Student: The target is the DUF4254 domain-containing protein from Nocardia terpenica.

Target sequence: MTAIDQYAAARTTTLFPATGTMVAALRGSMNVPLSPLTQAAYELASKYRELIRDPSANELIHAQIAEIEARIDQLVTTQLPRSAADQVPPTVGAVINSLAMLWPLAEWALQRHPSTDGRLHRVWFRLAEVHNLYSDFVSNDPMEPVQLPTWSVIEAMRRELEK

Starting binder: DDLEEEYEQALENYRSDLRYLAFEEDDIRRNADDDDEEAAAVEALIEIAAEEAAELQQIYRRIKRERRRRR

Here is the predicted structure of the unmutated complex.
């Protein structure tokens, strides 16, 4: 173990909030200590919450989402160790972006007649899967290769819940 | 075996808590006022349900690993 390894680990831990703090930001809590990353996650989840509640096309919201996602990617890229060749998908930036979609969907699913069948459970199990990726990352554990949902997948899951 | 039983028990706990959580959230909405205490209680239940879902998912991963090892 070298001083460089200890320094890199300390910087990674300093940048990335604990899972509970990140989840609180994604869920819209104002009692979370705000860093640039938790602020961006809060804003991103807020925009996805708007889309999930009202999926009518809105070019402005989609442009705002793209800008916030780019900011998260920049924050993650500038704070990770410079050995970028070892970055294996999914990246933690992509994990945060996916959680920002999944948390609003899971919350919205609870609000729609929660006695519905396994569709609610599939959403929450998917959320848990991605949640565990973030936990793996901040614990310096290898992230499992999980295919992250795109917005089109999230939108399809939402439509399935409306039937 | 022991893992599959653990999974089934965790699944029942998770489904039970999700059902309870959904009932509480609907009840609060039906009687909603400016009530920070009820909102905080719902938030706590959501966090518990999320932690249970994470545990369930981790048990599922262990079961998949065990089934691959037996092949």
């Amino acid at each position: 173990m070298t001083a460089i390894d200890q320094y890199a680990a300390a910087r990674t831990t300093t940048l990335f909030p604990a899972t509970g703090t990140m989840v609180a930001a994604l869920r819209g809590s104002m009692n979370v200590p705000l860093s640039p990353l938790t602020q961006a996650a809060y804003e991103l989840a807020s925009k996805y919450r708007e889309l999930i509640r009202d999926p009518s096309a809105n070019e402005l919201i989609h442009a705002q989402i793209a800008e916030i996602e780019a900011r998260i990617d920049q924050l993650v890229t500038t704070q990770l160790p410079r050995s970028a060749a070892d970055q294996v998908p999914p990246t933690v930036g992509a994990v945060i972006n996916s959680l920002a979609m999944l948390w609003p969907l899971a919350e919205w699913a609870l609000q729609r007649h929660p006695s519905t069948d396994g569709r609610l459970h599939r959403v929450w199990f998917r959320l848990a899967e991605v949640h565990n990726l973030y936990s793996d990352f901040v614990s310096n554990d290898p992230m499992e290769p999980v295919q992250l949902p795109t917005w089109s997948v999230i939108e399809a899951m939402r439509r399935e819940l409306e039937k | 075996d022991d893992l599959e039983e653990e999974y089934e028990q965790a699944l029942e706990n998770y489904r039970s808590d999700l059902r309870y959580l959904a009932f509480e959230e609907d009840d609060i909405r039906r009687n909603a006022d400016d009530d920070d205490e009820e909102a905080a209680a719902v938030e706590a239940l959501i966090e518990i349900a999320a932690e249970e879902a994470a545990e369930l998912q981790q048990i599922y991963r262990r079961i998949k690993r065990e089934r691959r090892r037996r092949r």

All structures and binding changes here are computational predictions, not observations.

What does E43I do to the binder?

Tutor: The modelled interaction gets weaker. This replaces an acid in helix 2 with a hydrophobic branch, but neither version docks reliably, so the result is uncertain and unexplained. The starting binder remains the baseline.

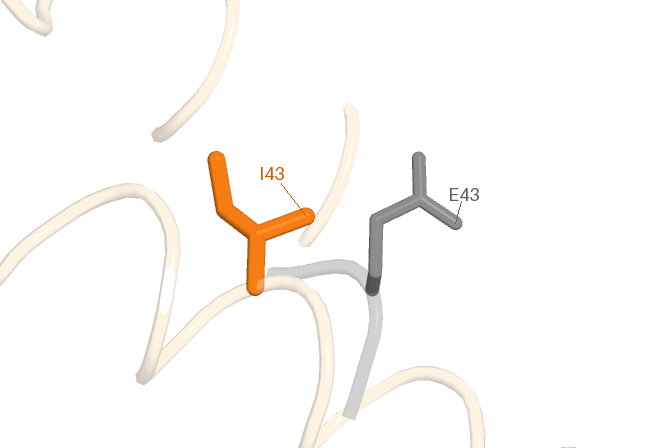
E43I, with the old binder overlaid on the new pose and no target residue near enough to draw; close-ups show old side chains gray, new ones orange and target residues blue. In every panel, a dashed line is a polar contact in that particular model; the text follows the consensus of the predictions, so the two can differ.

Student: And Y14R+L21I+E43M+A53G?

Tutor: It weakens the modelled interaction too, and is dropped. Glycine at 53 might loosen helix 2, but with the placement still unreliable, no swap can be blamed.

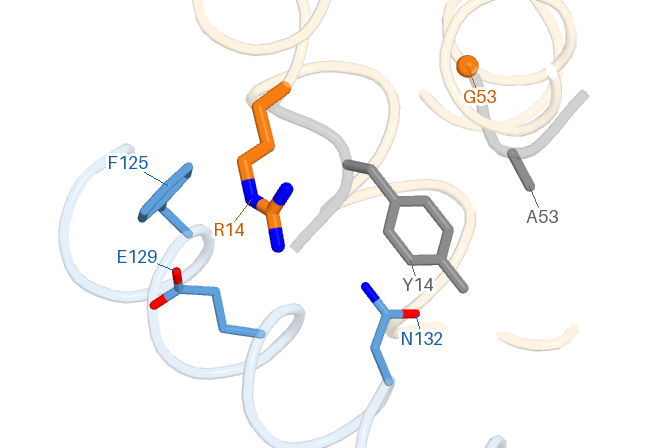
Y14R and A53G near target Phe125, Glu129 and Asn132, with the old binder overlaid on the new pose.

Student: How does A54L fare?

Tutor: The modelled interaction gets stronger, making this the baseline. Where there was no trustworthy pose, Leu54 in helix 2 now rests against the target's Ala128 and His131. Its longer hydrophobic side chain plausibly provides an anchor that alanine cannot.

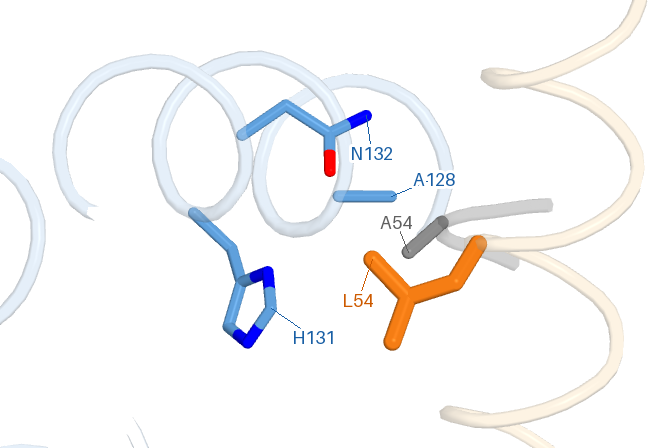
A54L beside target Ala128, His131 and Asn132.

Student: What about A50F, a helical turn earlier?

Tutor: It makes the modelled interaction much stronger. Ala50 touches only target Trp124, whereas Phe50 reaches Trp103, Trp124, Leu127 and His131. The ring probably fills a largely aromatic patch that a methyl group leaves open. Although binder Ile46 loses touch with target Glu107, this becomes the baseline.

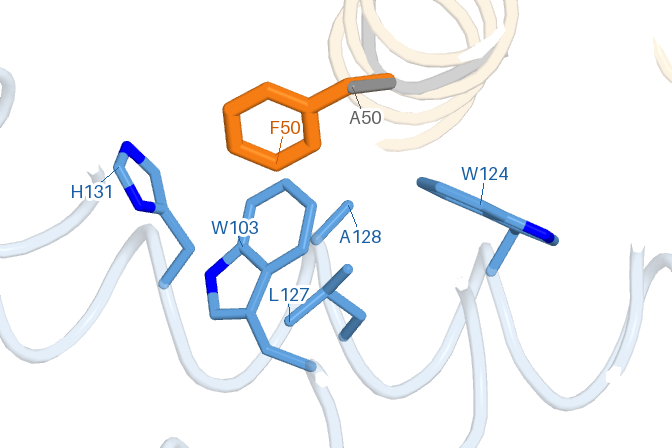
A50F among target Trp103, Trp124, Leu127, Ala128 and His131.

Student: What comes of R19H+R29L+R30N+R61K?

Tutor: A weaker modelled interaction, so the arginines stay. In helix 1, His19 meets target Thr116 instead of grazing Pro114, Leu29 loses a faint contact with Gln111, and position 30 remains unengaged. In helix 2, Arg61's salt bridge to target Asp136 gives way to Lys61 merely brushing Asn132 and Asp136. That loss is a likely cause, though it isn't isolated.

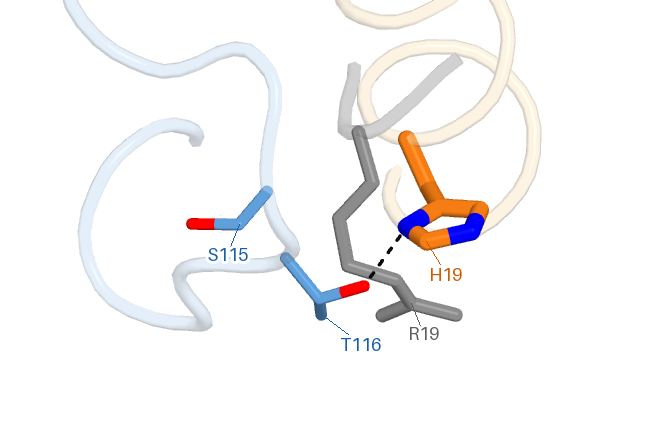
R19H near target Ser115 and Thr116.

Student: And Y14H?

Tutor: The modelled interaction strengthens, and His14 joins the baseline. Both tyrosine and histidine lie against target His121 from helix 1, so the contacts don't explain the gain. The smaller ring may simply fit better.

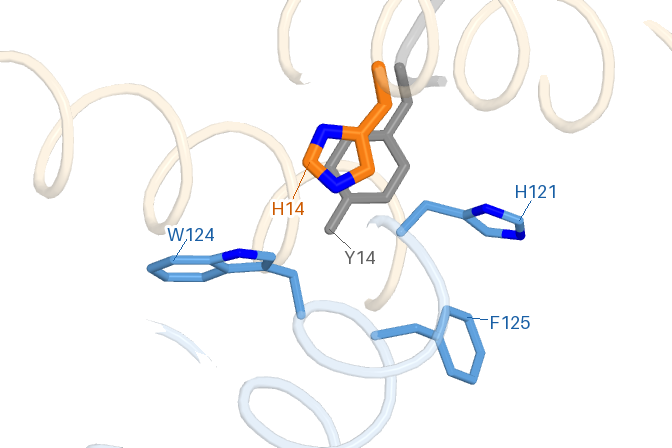
Y14H beside target His121, Trp124 and Phe125.

Student: What happens with R15I+L18I+R19G+E25V?

Tutor: The modelled interaction hardly changes. Ile15 adds target Gly118 to its His121 contact. Ile18 keeps Leu120, His121 and Trp124 and adds Leu110, which Val25 also reaches alongside Gln111. Gly19 only skims the target's loop from Pro114 to Thr116. Extra contacts bring no net gain, perhaps because glycine destabilizes the helix, and the baseline stands.

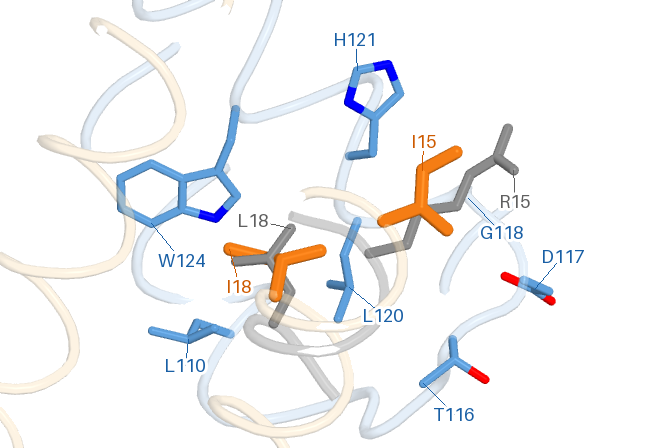
L18I and R15I near target Leu110, Gly118, Leu120, His121 and Trp124.

Student: Does E47S matter?

Tutor: It leaves the modelled interaction about level and isn't kept. Neither glutamate nor serine at this helix 2 position engages the target consistently.

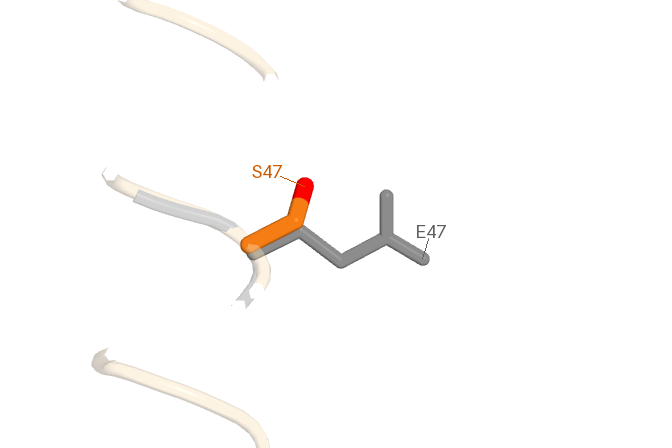
E47S, with no target residue near enough to draw.

Student: What about R15I alone?

Tutor: There is no real change in the modelled interaction. Either side chain leans on target His121, suggesting that this contact needs no positive charge. Arg15 stays.

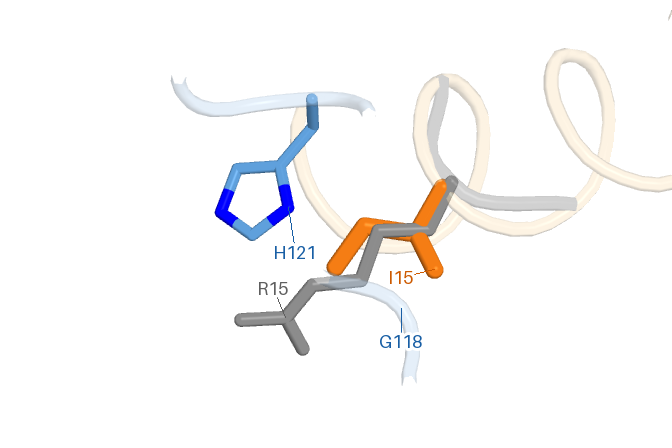
R15I beside target Gly118 and His121.

Student: How does A49L do?

Tutor: The modelled interaction gets weaker. Ala49 in helix 2 touches target Trp124; leucine also reaches Leu110 and Leu120, but the binder shifts. Its His14 and Glu25 gain hydrogen bonds to target His121 and Ser115, and its Leu45 meets Leu110. Meanwhile, binder Leu11 and Arg15 leave His121, and Leu18 leaves Leu120. The extra bulk seems to disturb helix 1's seating, so alanine remains.

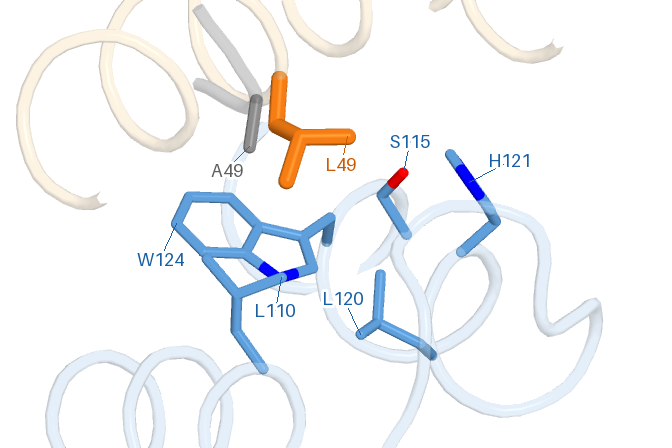
A49L among target Leu110, Ser115, Leu120, His121 and Trp124.

Student: And L11K+E25V+E43N+I46F?

Tutor: Together they strengthen the modelled interaction and become the baseline. Ile46 touches target Arg27, whereas Phe46 spreads across Glu107, Leu110, Gln111 and Trp124. Val25 adds target Leu110 to its Gln111 contact, and Lys11 keeps leucine's contact with His121. Asn43 hydrogen-bonds to Arg27 in place of glutamate's salt bridge, while binder Glu47 now pairs with that arginine. Binder Leu21 also reaches Leu110. Better hydrophobic cover around Leu110 may be the reason, but no single swap can take the credit.

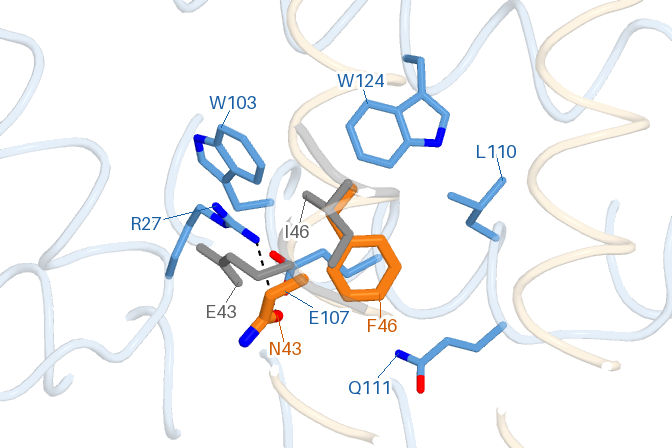
I46F and E43N near target Arg27, Glu107, Leu110, Gln111 and Trp124.

Student: What does R15I do on this baseline?

Tutor: Again the modelled interaction holds steady. Isoleucine preserves arginine's contact with target His121 without apparent advantage, and isn't adopted.

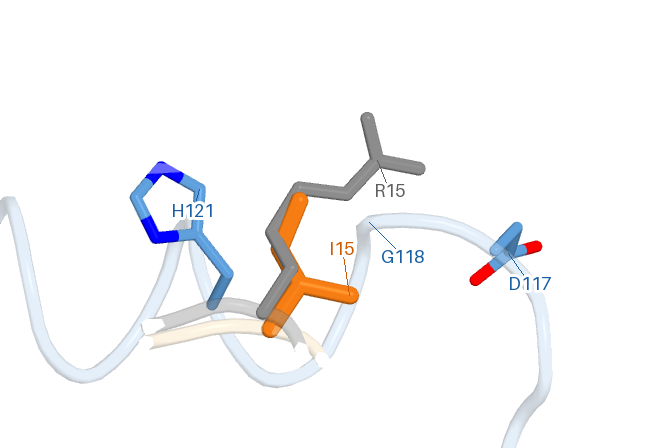
R15I near target Asp117, Gly118 and His121.

Student: And A53S?

Tutor: The modelled interaction is essentially unchanged. Serine, also small, sits against target Trp124 as alanine does, and binder Gln57 gains a hydrogen bond to the backbone of target Phe125. The hydroxyl appears tolerated, but the baseline keeps Ala53.

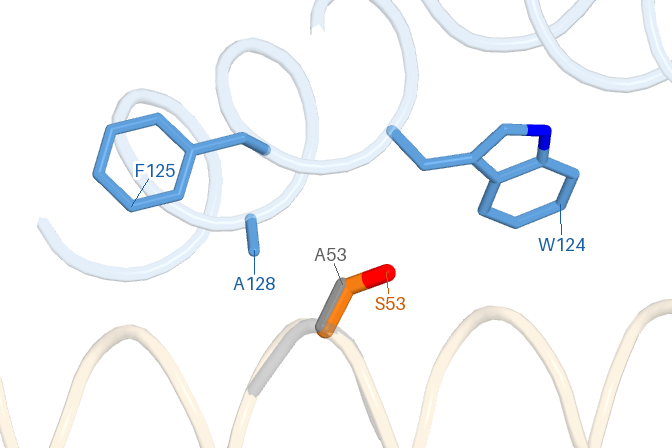
A53S beside target Trp124, Phe125 and Ala128.

Student: What about E47D+A53S+Q57V+I59Y?

Tutor: The modelled interaction gets much weaker, and the design is discarded. Asp47 retains the salt bridge to target Arg27, and position 59 stays off the interface. Val57 keeps glutamine's contacts with target Phe125 and Glu129 but loses Ala128, while position 53 moves from Trp124 to Phe125.

The binder shifts too: its Lys11 and His14 meet Phe125 and its Tyr7 hydrogen-bonds to Glu129, but Lys11 leaves His121, and Leu18 leaves both Leu120 and His121. Since A53S alone is tolerated, I suspect the short, branched Val57, though the combination could be responsible.

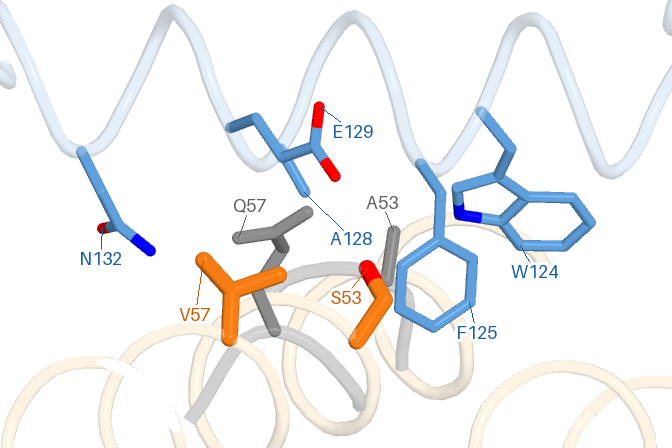
Q57V and A53S near target Trp124, Phe125, Ala128, Glu129 and Asn132.

Student: What does D26Q bring?

Tutor: Little difference to the modelled interaction. Asp26 in helix 1 has no lasting partner, while the longer glutamine hydrogen-bonds to the backbone of target Gln111. That bond may only replace one with water. The baseline is retained.

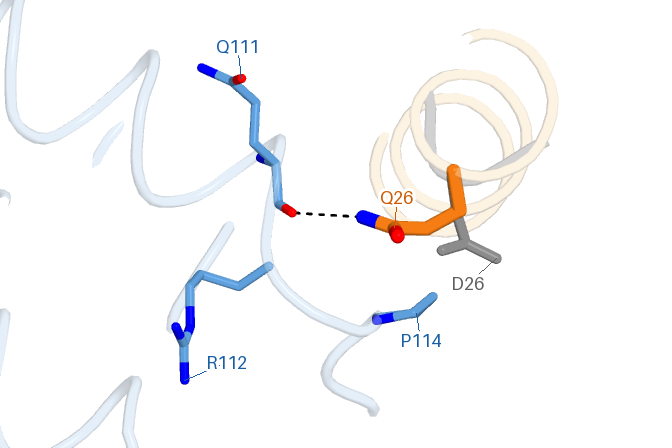
D26Q near target Gln111, Arg112 and Pro114.

Student: And N43D+F50I+L56M+K64H?

Tutor: The modelled interaction stays about the same, so these aren't kept. Asp43 makes a salt bridge and a backbone hydrogen bond with target Arg27, and Met56 touches target Phe125 as leucine does. Ile50 retains Trp103 and Leu127 and gains Ala128, but gives up Trp124 and His131. With His64, both binder positions 64 and 68 lose their salt bridges to target Glu144. Gains may offset losses, but position 50 apparently need not be aromatic in this setting.

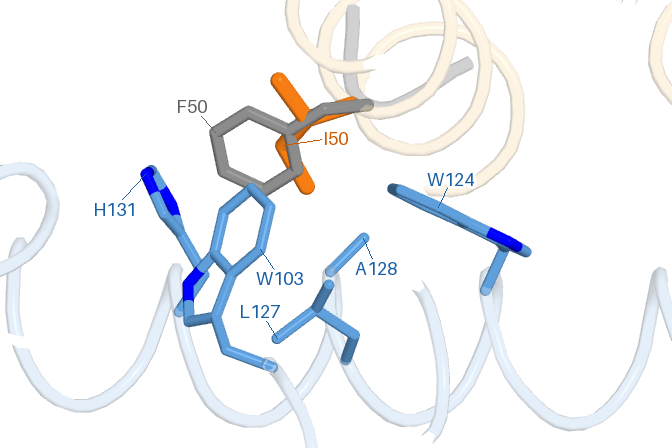
F50I among target Trp103, Trp124, Leu127, Ala128 and His131.

Student: How about Y60R?

Tutor: It barely moves the modelled interaction. Arg60 in helix 2 keeps tyrosine's contact with target Phe125 and forms a salt bridge with Glu144, but binder Arg68 loses its own, which looks like an even exchange. Binder Gln57 also gains a hydrogen bond to Phe125's backbone. Tyr60 stays.

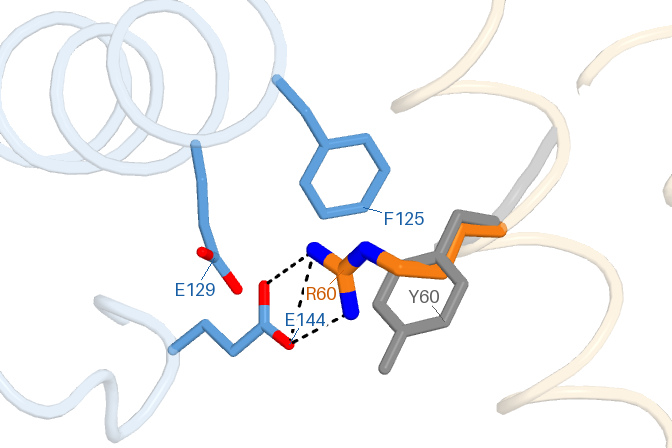
Y60R near target Phe125, Glu129 and Glu144.

Student: Which design is best overall?

Tutor: The one carrying L11K+Y14H+E25V+E43N+I46F+A50F+A54L. Its modelled interaction is much stronger than the starting binder's, and its interface is predicted with confidence.

Final binder: DDLEEEYEQAKENHRSDLRYLAFEVDDIRRNADDDDEEAAAVNALFEIAFEEALELQQIYRRIKRERRRRR

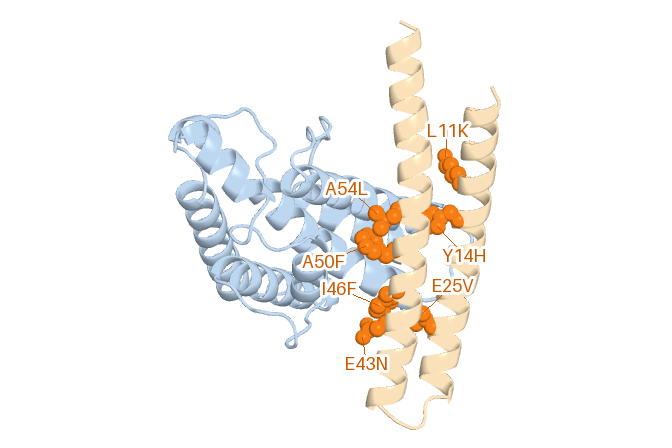
The final complex, with the target pale blue, the binder pale orange and side chains that differ from the start as orange spheres.

Student: So what does this target want from a binder?

Tutor: The predictions favor a hydrophobic core on helix 2: a large side chain at 50, best supported as phenylalanine, facing target Trp103, Trp124, Leu127 and His131, and leucine at 54 against Ala128 and His131. Small residues suit 49 and 53, beside Trp124. Phe46 and Val25 cover target Leu110, though their support comes from a combined design.

On helix 1, they favor His14, which hydrogen-bonds to target His121 in the final model, and a hydrophobic residue at 18 against Leu120, His121 and Trp124. Position 15 accepts arginine or isoleucine.

Around this core, the predicted interface pairs binder Asn43 and Glu47 with target Arg27, Arg61 with Asp136, and Lys64 and Arg68 with Glu144, although an added polar bond does not necessarily help. The predictions argue against bulk at 49 and, more tentatively, against replacing Gln57 or Arg61. Both designs that pull Leu18 away from target Leu120 have weaker modelled interactions, so new contacts should leave helix 1 seated.